# Minibinder design against a Burkholderiales BPL/LPL catalytic domain-containing protein

Target sequence: MQVAATIAEEHAWVAGLLDATVGRAQWRVWLYPAAEIVLGCSQRALHADVAQRAPAGVRVTVRPSGGGAVLAGPWMVGASVVVPLGHRLLSEGLVASYRWLGELHAQVMREAGVDARAVAPQRPSQPMQAQQPGQPESSQRDEAAADTVRWACFGSLSPWEVTDAAGRKLTGLAQQRRRGGVAFSAGTLVSRPDWRLLCEALGAPGDAPRLERLTGACDEAPGAEAIDALEWAERLDRALAIALD

Starting binder: RRFTDDELRAKAAALGLDVSDAVIEDDPATGGRIVARRDDGVPVELLVLFDEDDDDDIVVYVGEMLPAR

The predicted pose of the binder on its target:
């Protein structure tokens, strides 16, 4: 089921399922008619300042899951998936529990001509050109860390999140666990957000160019079908129905 | 109310999270921070909050999976 909602309505739906203790997998795909800033659970202390800086009419909400700040709106398709604590999707550990959702998103995108992939975890012992003469062994990790926006969900990449062919983030994933079940969250950039709006509200306007480089959007992919957020939501909903049946 | 380290580990285990080897750190804003390690040695931060409606429950959030500080 795809639903046009506020972030608060999405949170209430997920919370209601977790409070009632889910018996089987349930999901919704979200469309967001208006811009909203969503802070991660660890960013709750920022709420008052971010709300003060945000443009009039832009809500600021703290979500009950990890990760950094997100700018939700018409450029994004969201998904919530709630499963019981003993569900088969949880059986292989925390990081592995994201794989199915990342791969599902990447497959939906590839079927529409977006060259997308879910990024598997990398082991630190795998070399790239780690033993170049005259370079400190840590210099490459410093460059990767420097090219992130740590306070933003789309400013960094976690295992099983989705990127385009250029390695720019398309889908972010998050999770919360409670007695009543586990809730997965996904947010997909079907078109490009106004990253300057988010960075200004977070008091970091200088981070916008970096966030723009780190992110892609489905409608910017070469050769992609020209589809809107509603059609993306319909395709994602069908894929979730098949995977969770 | 504050949970002991053993209580936090037991509550995380009840949520399907093996944190027996994780470091638990105080976090005045959240009630605790659990740092668990992956097989490859890169930490996975688990941010623990008290449930606002039940002081005997926790909510666990997955933090960023970047290399440790």
């Amino acid at each position: 089921m795809q639903v046009a909602a506020t972030i608060a309505e999405e949170h209430a739906w997920v919370a209601g399922l977790l409070d009632a203790t889910v018996g089987r997998a349930q999901w919704r795909v979200w469309l967001y008619p208006a811009a909203e800033i969503v802070l991660g659970c660890s960013q709750r202390a920022l709420h008052a300042d971010v709300a003060q800086r945000a443009p009039a009419g832009v809500r600021v909400t703290v979500r009950p899951s990890g990760g950094g700040a997100v700018l939700a709106g018409p450029w994004m398709v969201g998904a919530s998936v709630v499963v019981p604590l003993g569900h088969r999707l949880l059986s292989e550990g925390l990081v592995a529990s994201y794989r199915w959702l990342g791969e599902l998103h990447a497959q939906v995108m590839r079927e529409a001509g977006v060259d997308a992939r879910a990024v598997a975890p990398q082991r630190p012992s795998q070399p790239m050109q780690a033993q170049q003469p005259g370079q400190p062994e840590s210099s490459q990790r410093d460059e990767a860390a420097a090219d992130t926006v740590r306070w933003a969900c789309f400013g960094s990449l976690s295992p099983w999140e989705v990127t385009d062919a250029a390695g720019r983030k398309l889908t972010g994933l998050a999770q919360q666990r409670r007695r009543g079940g586990v809730a997965f969250s996904a947010g997909t950039l079907v078109s490009r957000p106004d990253w300057r709006l988010l960075c200004e509200a977070l008091g970091a306007p200088g981070d916008a160019p970096r966030l723009e480089r780190l992110t892609g959007a489905c409608d910017e992919a070469p050769g992609a079908e020209a589809i809107d957020a509603l059609e993306w939501a319909e395709r994602l909903d069908r894929a979730l129905a098949i995977a969770l049946d | 109310r504050r949970f002991t380290d053993d209580e936090l580990r037991a509550k995380a285990a009840a949520l399907g999270l093996d944190v027996s080897d994780a470091v638990i750190e105080d976090d005045p804003a959240t009630g605790g921070r659990i740092v668990a390690r992956r097989d490859d040695g890169v930490p996975v931060e688990l941010l623990v909050l008290f449930d606002e409606d039940d002081d005997d429950d926790i909510v666990v959030y997955v933090g960023e999976m970047l290399p440790a500080r």

All structures and effects on binding described here come from computation, not experiment.

## Round 1: Leu15Trp and Leu66Thr

With Leu15Trp and Leu66Thr, the binder ranks far lower than the starting design, which remains the incumbent. Leu15, in the first helix, rests against target Leu85, Arg177 and Arg178, while loop residue Leu66 meets target Arg150. The variant cannot be placed reliably on the target. Tryptophan may be too bulky, but either edit could be responsible.

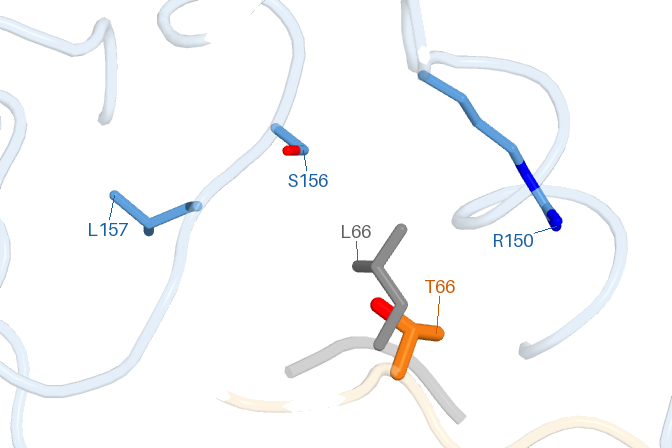
Leu66Thr, overlaid on the earlier pose near target Arg150, Ser156 and Leu157, with the old side chain gray, the new one orange and target residues blue. The close-ups each come from a single predicted structure, whose polar contacts are dashed; the text goes by what most predictions agree on, which may be fewer bonds.

## Round 2: Leu17Asp and Asp40Thr

The loop edits Leu17Asp and Asp40Thr make the modelled interaction much weaker. Leu17 lies against target Leu94 and Arg177, whereas Asp40 only grazes target Gln122 and Pro124. No dependable pose emerges. Putting a carboxylate into a nonpolar contact is the likelier cause, though the edits are not separated.

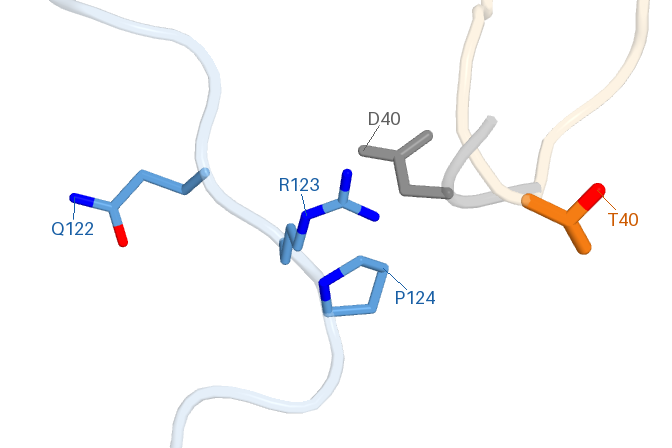
Asp40Thr, overlaid on the earlier pose beside target Gln122, Arg123 and Pro124.

## Round 3: Leu15Phe and Glu52Thr

Leu15Phe with Glu52Thr is far less likely to bind, by the model. Loop residue Glu52 has no stable target contact to lose, and the variant's placement is uncertain. Both aromatic replacements of Leu15 accompany large losses, suggesting that its site prefers an aliphatic side chain, although neither is tested alone.

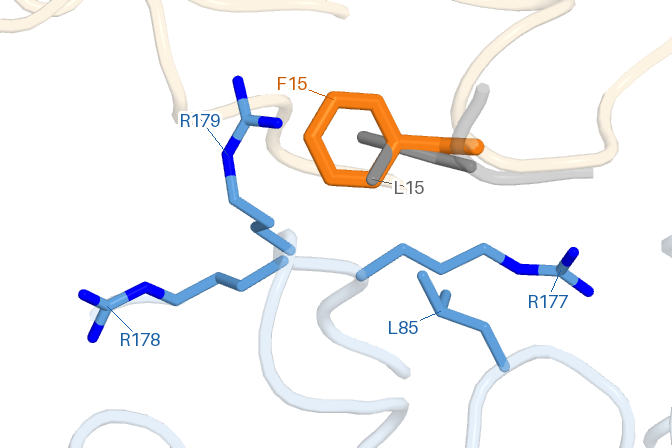
Leu15Phe beside target Leu85, Arg177, Arg178 and Arg179.

## Round 4: Asp39Lys and Asp57Glu

The predicted effect of Asp39Lys and Asp57Glu is negative. In the incumbent, Asp39 on the second strand has no consistent partner, while loop residue Asp57 forms a salt bridge with target Arg179. Glutamate keeps that charge but carries it farther out. Without a trustworthy pose, the effect of this extra length cannot be distinguished from the charge reversal at position 39.

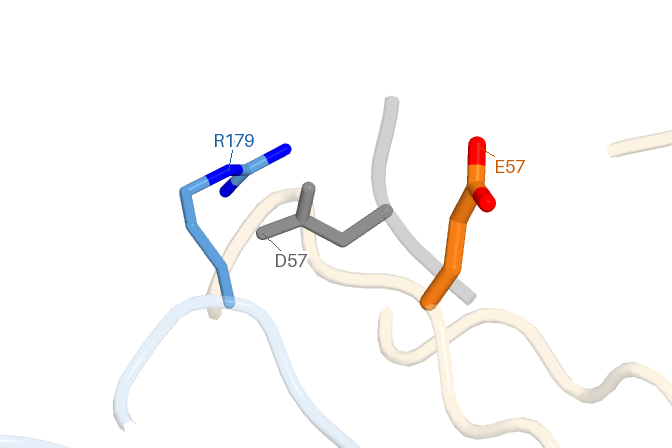
Asp57Glu beside target Arg179.

## Round 5: Val62Arg

Val62Arg alone ranks far lower. Val62, on the fourth strand, sits against target Leu94 and Gln175, and with arginine the model finds no convincing arrangement. A long, charged side chain probably cannot fit where the compact, nonpolar valine does.

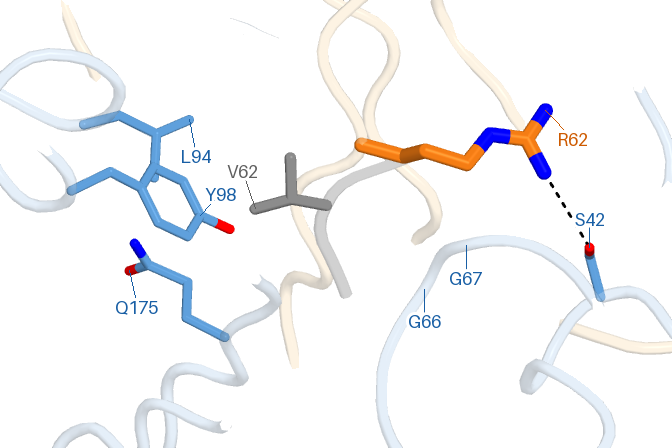
Val62Arg among target residues including Leu94, Tyr98 and Gln175.

## Round 6: Glu52Asp and Glu64Arg

The modelled interaction gets much weaker with Glu52Asp and Glu64Arg. Of the two original loop residues, only Glu64 has a steady contact, a hydrogen bond to target Ser156. The variant has no reliable placement, so its contacts cannot explain the loss.

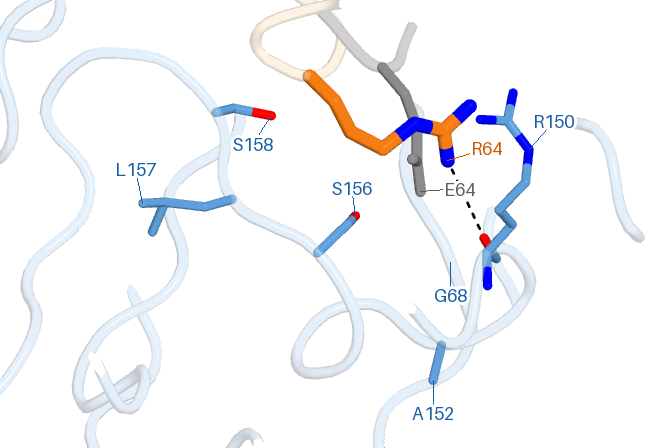
Glu64Arg near target Arg150, Ala152 and Ser156.

## Round 7: Ala36Thr and Glu64Lys

With Ala36Thr and Glu64Lys, the design ranks far higher and becomes the incumbent, carrying both edits forward. Position 36, on the second strand, has no stable target contact before or after. Lys64 gives up the hydrogen bond to target Ser156 and lies near the like-charged target Arg150, which would ordinarily be unfavorable.

However, the binder shifts. Its Ala29 now meets target Ser42, and its Asp39 touches target Leu94 and hydrogen-bonds to the backbone of target Val95. The gain plausibly comes from this new seating, though neither edit can take sole credit. Since arginine at position 64 accompanies a large loss, positive charge alone is an unlikely explanation.

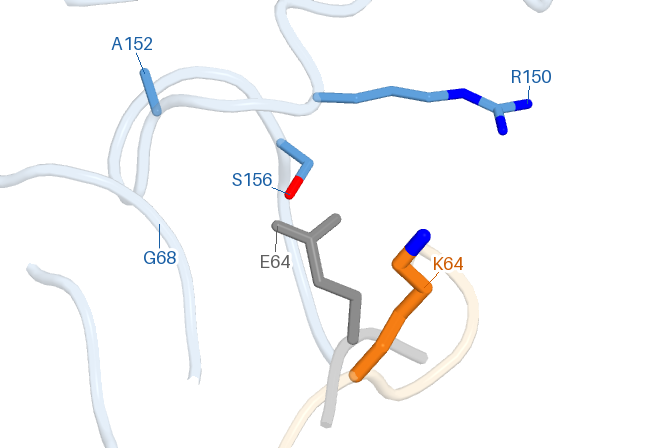
Glu64Lys near target Gly68, Arg150, Ala152 and Ser156.

## Round 8: Asp54Gln and Val60Ser

Against the new incumbent, Asp54Gln and Val60Ser have a strongly negative predicted effect. Loop position 54 loses its salt bridge to target Arg179. On the fourth strand, position 60 exchanges a backbone hydrogen bond with target Arg177 for glancing contacts. Serine favors strands less than valine does, which may loosen that pairing. The binder moves, and although its Asp56 picks up target Arg179, contacts with target Ser42, Leu94 and Arg123 are lost.

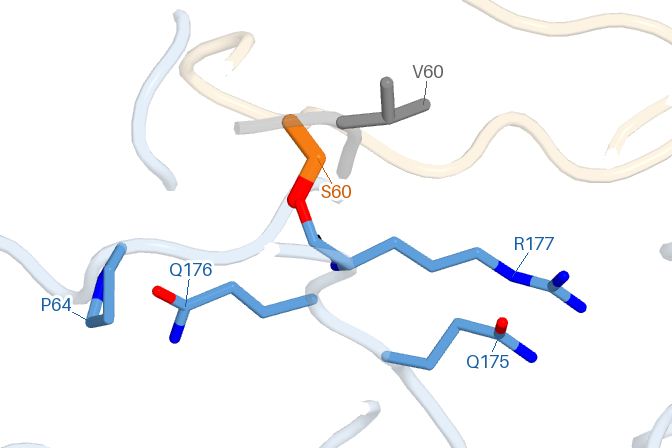
Val60Ser beside target Pro64, Gln175, Gln176 and Arg177.

## Round 9: Asp39Gln

Asp39Gln leaves the design much less likely to bind, by the model. Glutamine still touches target Val95 but loses the hydrogen bond to its backbone and the contact with target Leu94. The pose changes, and binder Ala29, Thr30 and Val42 also lose contacts. The short carboxylate, well suited to accepting a backbone hydrogen bond, appears to anchor the incumbent's orientation.

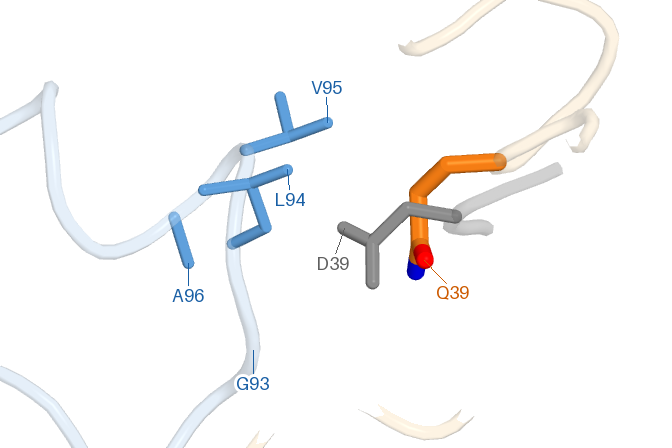
Asp39Gln beside target Gly93, Leu94, Val95 and Ala96.

## Round 10: Phe50Asp

Phe50Asp makes the modelled interaction stronger and is carried forward in the new incumbent. Neither side chain at this third-strand position steadily touches the target, so the effect seems indirect. Binder Arg69 gains a contact with target Leu157, while binder Asp53 approaches the like-charged target Asp19. Extra negative charge may suit the target's Arg177 to Arg179 stretch, but no new salt bridge confirms this.

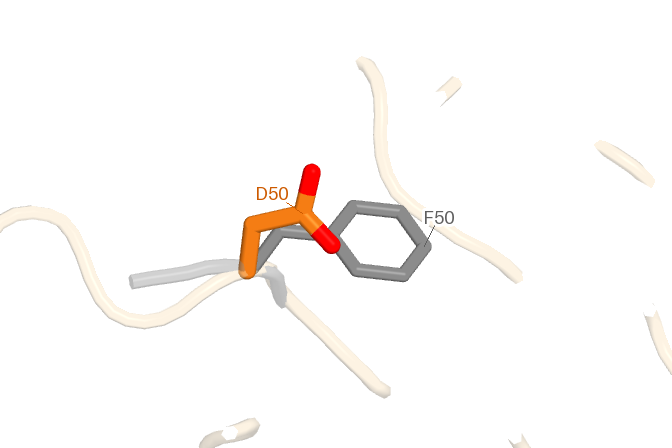
Phe50Asp, with no target residue near enough to draw.

## Round 11: Asp57Trp

Asp57Trp ranks far lower than the updated incumbent. The salt bridge from Asp57 to target Arg179 disappears, and tryptophan merely brushes target Arg177 and Arg178. As the binder repositions, its Ala29, Asp39 and Arg69 lose contacts too. Aromatic bulk seems a poor substitute for charge pairing here.

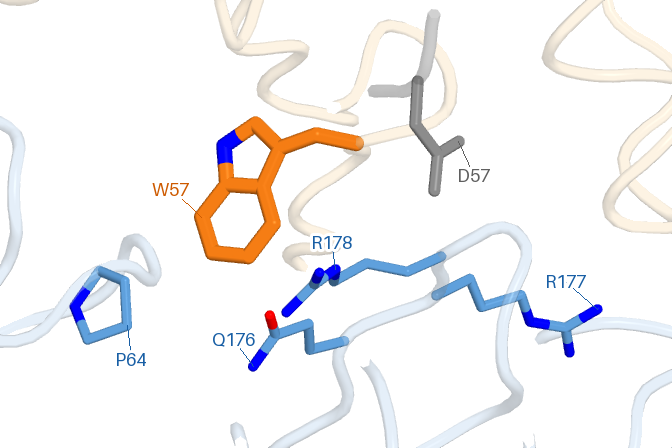
Asp57Trp, with the old binder overlaid on the new pose, near target Pro64, Gln176, Arg177 and Arg178.

## Round 12: Arg37Phe and Tyr61Asp

The predicted effect of Arg37Phe and Tyr61Asp is neutral, and the incumbent stays. Tyr61, on the fourth strand, lies against target Pro64, Ser65 and Gln176. Aspartate keeps the Ser65 contact and hydrogen-bonds to the backbone of target Gly66, while Phe37 on the second strand only skims target Leu94. Elsewhere, binder Val59 gains target Gln176 and binder Asp57 loses its salt bridge, so gains and losses may cancel.

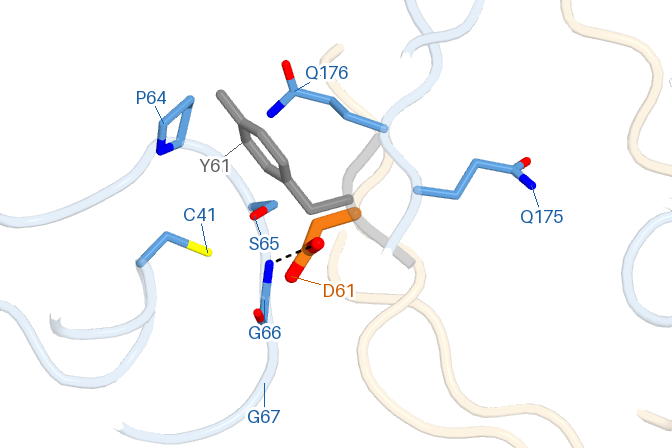
Tyr61Asp among target residues including Pro64, Ser65, Gly66 and Gln176.

## Round 13: Leu47Glu and Leu49Glu

Together, Leu47Glu and Leu49Glu weaken the modelled interaction. Both third-strand leucines touch the target only lightly. Glu47 gains a hydrogen bond to the backbone of target Gly66, and Glu49 still just reaches target Pro64. Binder Tyr61 also gains a hydrogen bond, while binder Arg69 loses target Leu157. The new bonds may not repay the cost of drawing carboxylates out of water.

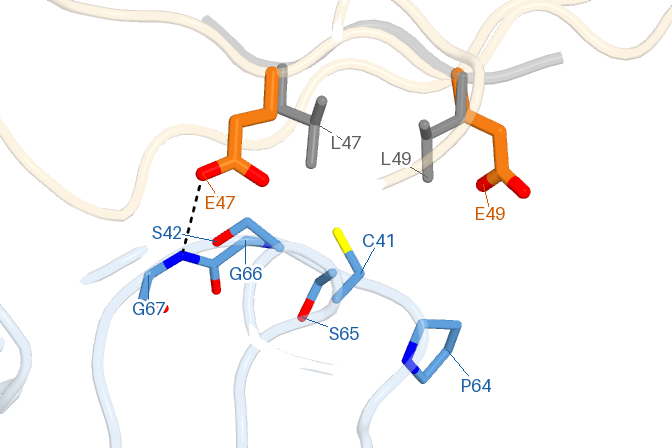
Leu47Glu and Leu49Glu near target Cys41, Pro64 and Gly66.

## Round 14: Leu15Met and Val62Ile

With Leu15Met and Val62Ile, the design is about as likely to bind, by the model, and neither edit is kept. Met15 retains target Arg177 and Arg178 but not Leu85. Ile62 preserves the contact with target Leu94 and the backbone pairing with target Gln175. Although binder Asp57 and Arg69 lose contacts, these conservative nonpolar replacements seem tolerated.

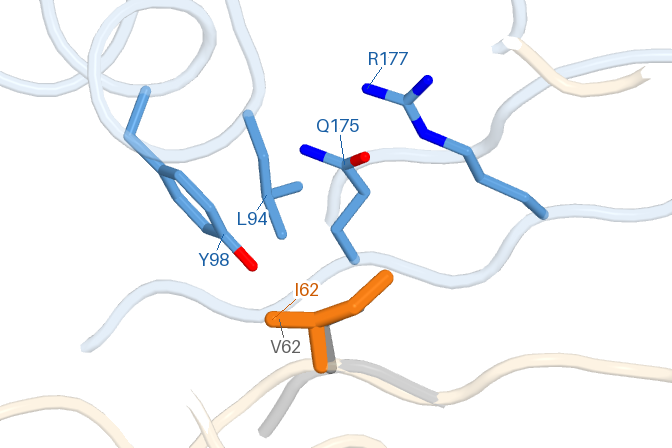
Val62Ile beside target Leu94, Tyr98, Gln175 and Arg177.

## Round 15: Val42Lys

Val42Lys ranks lower. Valine, on the third strand, fits against target Val95 and Pro121; lysine instead hydrogen-bonds to the backbone of target Gln122. The binder shifts, separating its Asp39 from target Leu94 and its Met65 from target Ser158. The new bond apparently cannot replace the nonpolar fit, even with binder Lys64 moving away from target Arg150.

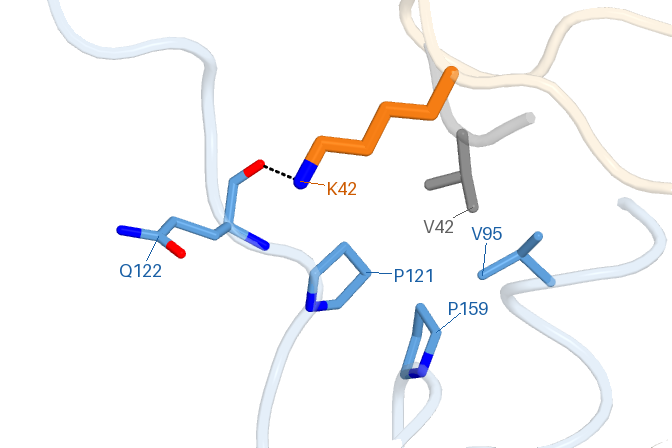
Val42Lys near target Val95, Pro121, Gln122 and Pro159.

## Round 16: Gly16Gln and Tyr61His

Gly16Gln and Tyr61His leave the modelled interaction essentially unchanged, so the incumbent stands. Loop residue Gly16 hardly reaches target Arg177, whereas Gln16 hydrogen-bonds with it and with the backbone of target Gly86. His61 keeps target Ser65 and Gln176 but loses Pro64, and binder Leu15 loses target Leu85. The added bonds may simply offset the lost packing.

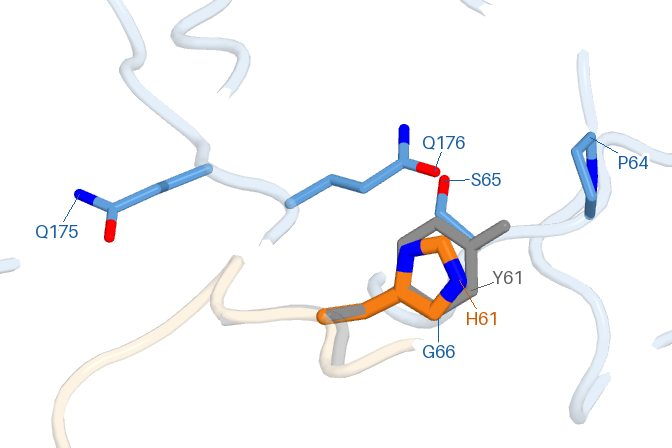
Tyr61His near target Pro64, Ser65 and Gln176.

## Round 17: Tyr61Ile

Tyr61Ile ranks about level with the incumbent and is not kept. Isoleucine retains target Ser65 and trades target Pro64 and Gln176 for Cys41, while binder Ala29 loses target Ser42. This single edit suggests that the aromatic ring is dispensable.

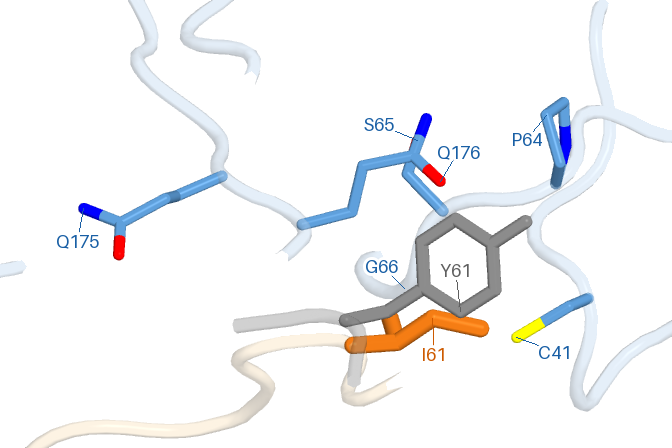
Tyr61Ile near target Cys41, Pro64, Ser65 and Gln176.

## The final design and what the target favors

The best design is the incumbent from round 10, which carries Ala36Thr, Phe50Asp and Glu64Lys. It ranks far higher than the start, and its interface is confidently predicted.

Final binder: RRFTDDELRAKAAALGLDVSDAVIEDDPATGGRIVTRRDDGVPVELLVLDDEDDDDDIVVYVGKMLPAR

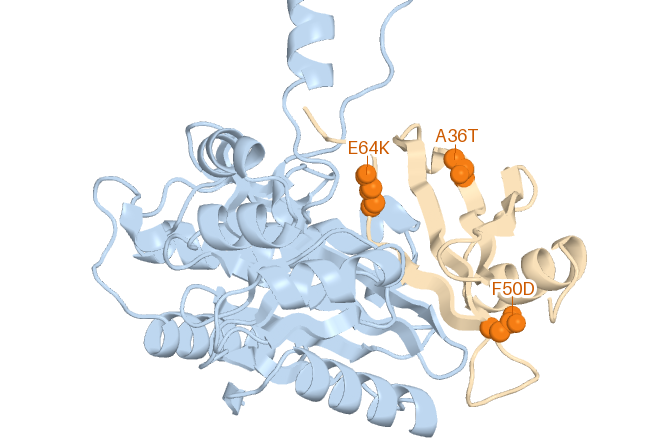
The final complex, with the target pale blue, the binder pale orange and the side chains changed by Ala36Thr, Phe50Asp and Glu64Lys as orange spheres.

The predictions favor a binder strand whose Val60 and Val62 pair, backbone to backbone, with target Arg177 and Gln175. Around it they favor moderately sized nonpolar side chains: leucine or methionine at binder position 15, leucine at 17, valine at 42, and valine or isoleucine at 62. The evidence for positions 15, 17 and 60 comes only from paired edits.

They also favor aspartate at binder position 39, bonded to the backbone of target Val95, and an acidic binder loop whose Asp51, Asp54, Asp56 and Asp57 meet target Arg178 and Arg179. Binder Asp50 and the Thr36 and Lys64 combination are worth keeping, though their benefits appear indirect. Position 61 accepts varied chemistry.

The predictions argue against long positive side chains at binder positions 42 and 62, glutamine at 39 and tryptophan at 57. Less certainly, they disfavor aromatics at 15, serine at 60, and acids at 17, 47 and 49. An added hydrogen bond is no guarantee of a higher rank, especially when it displaces nonpolar packing.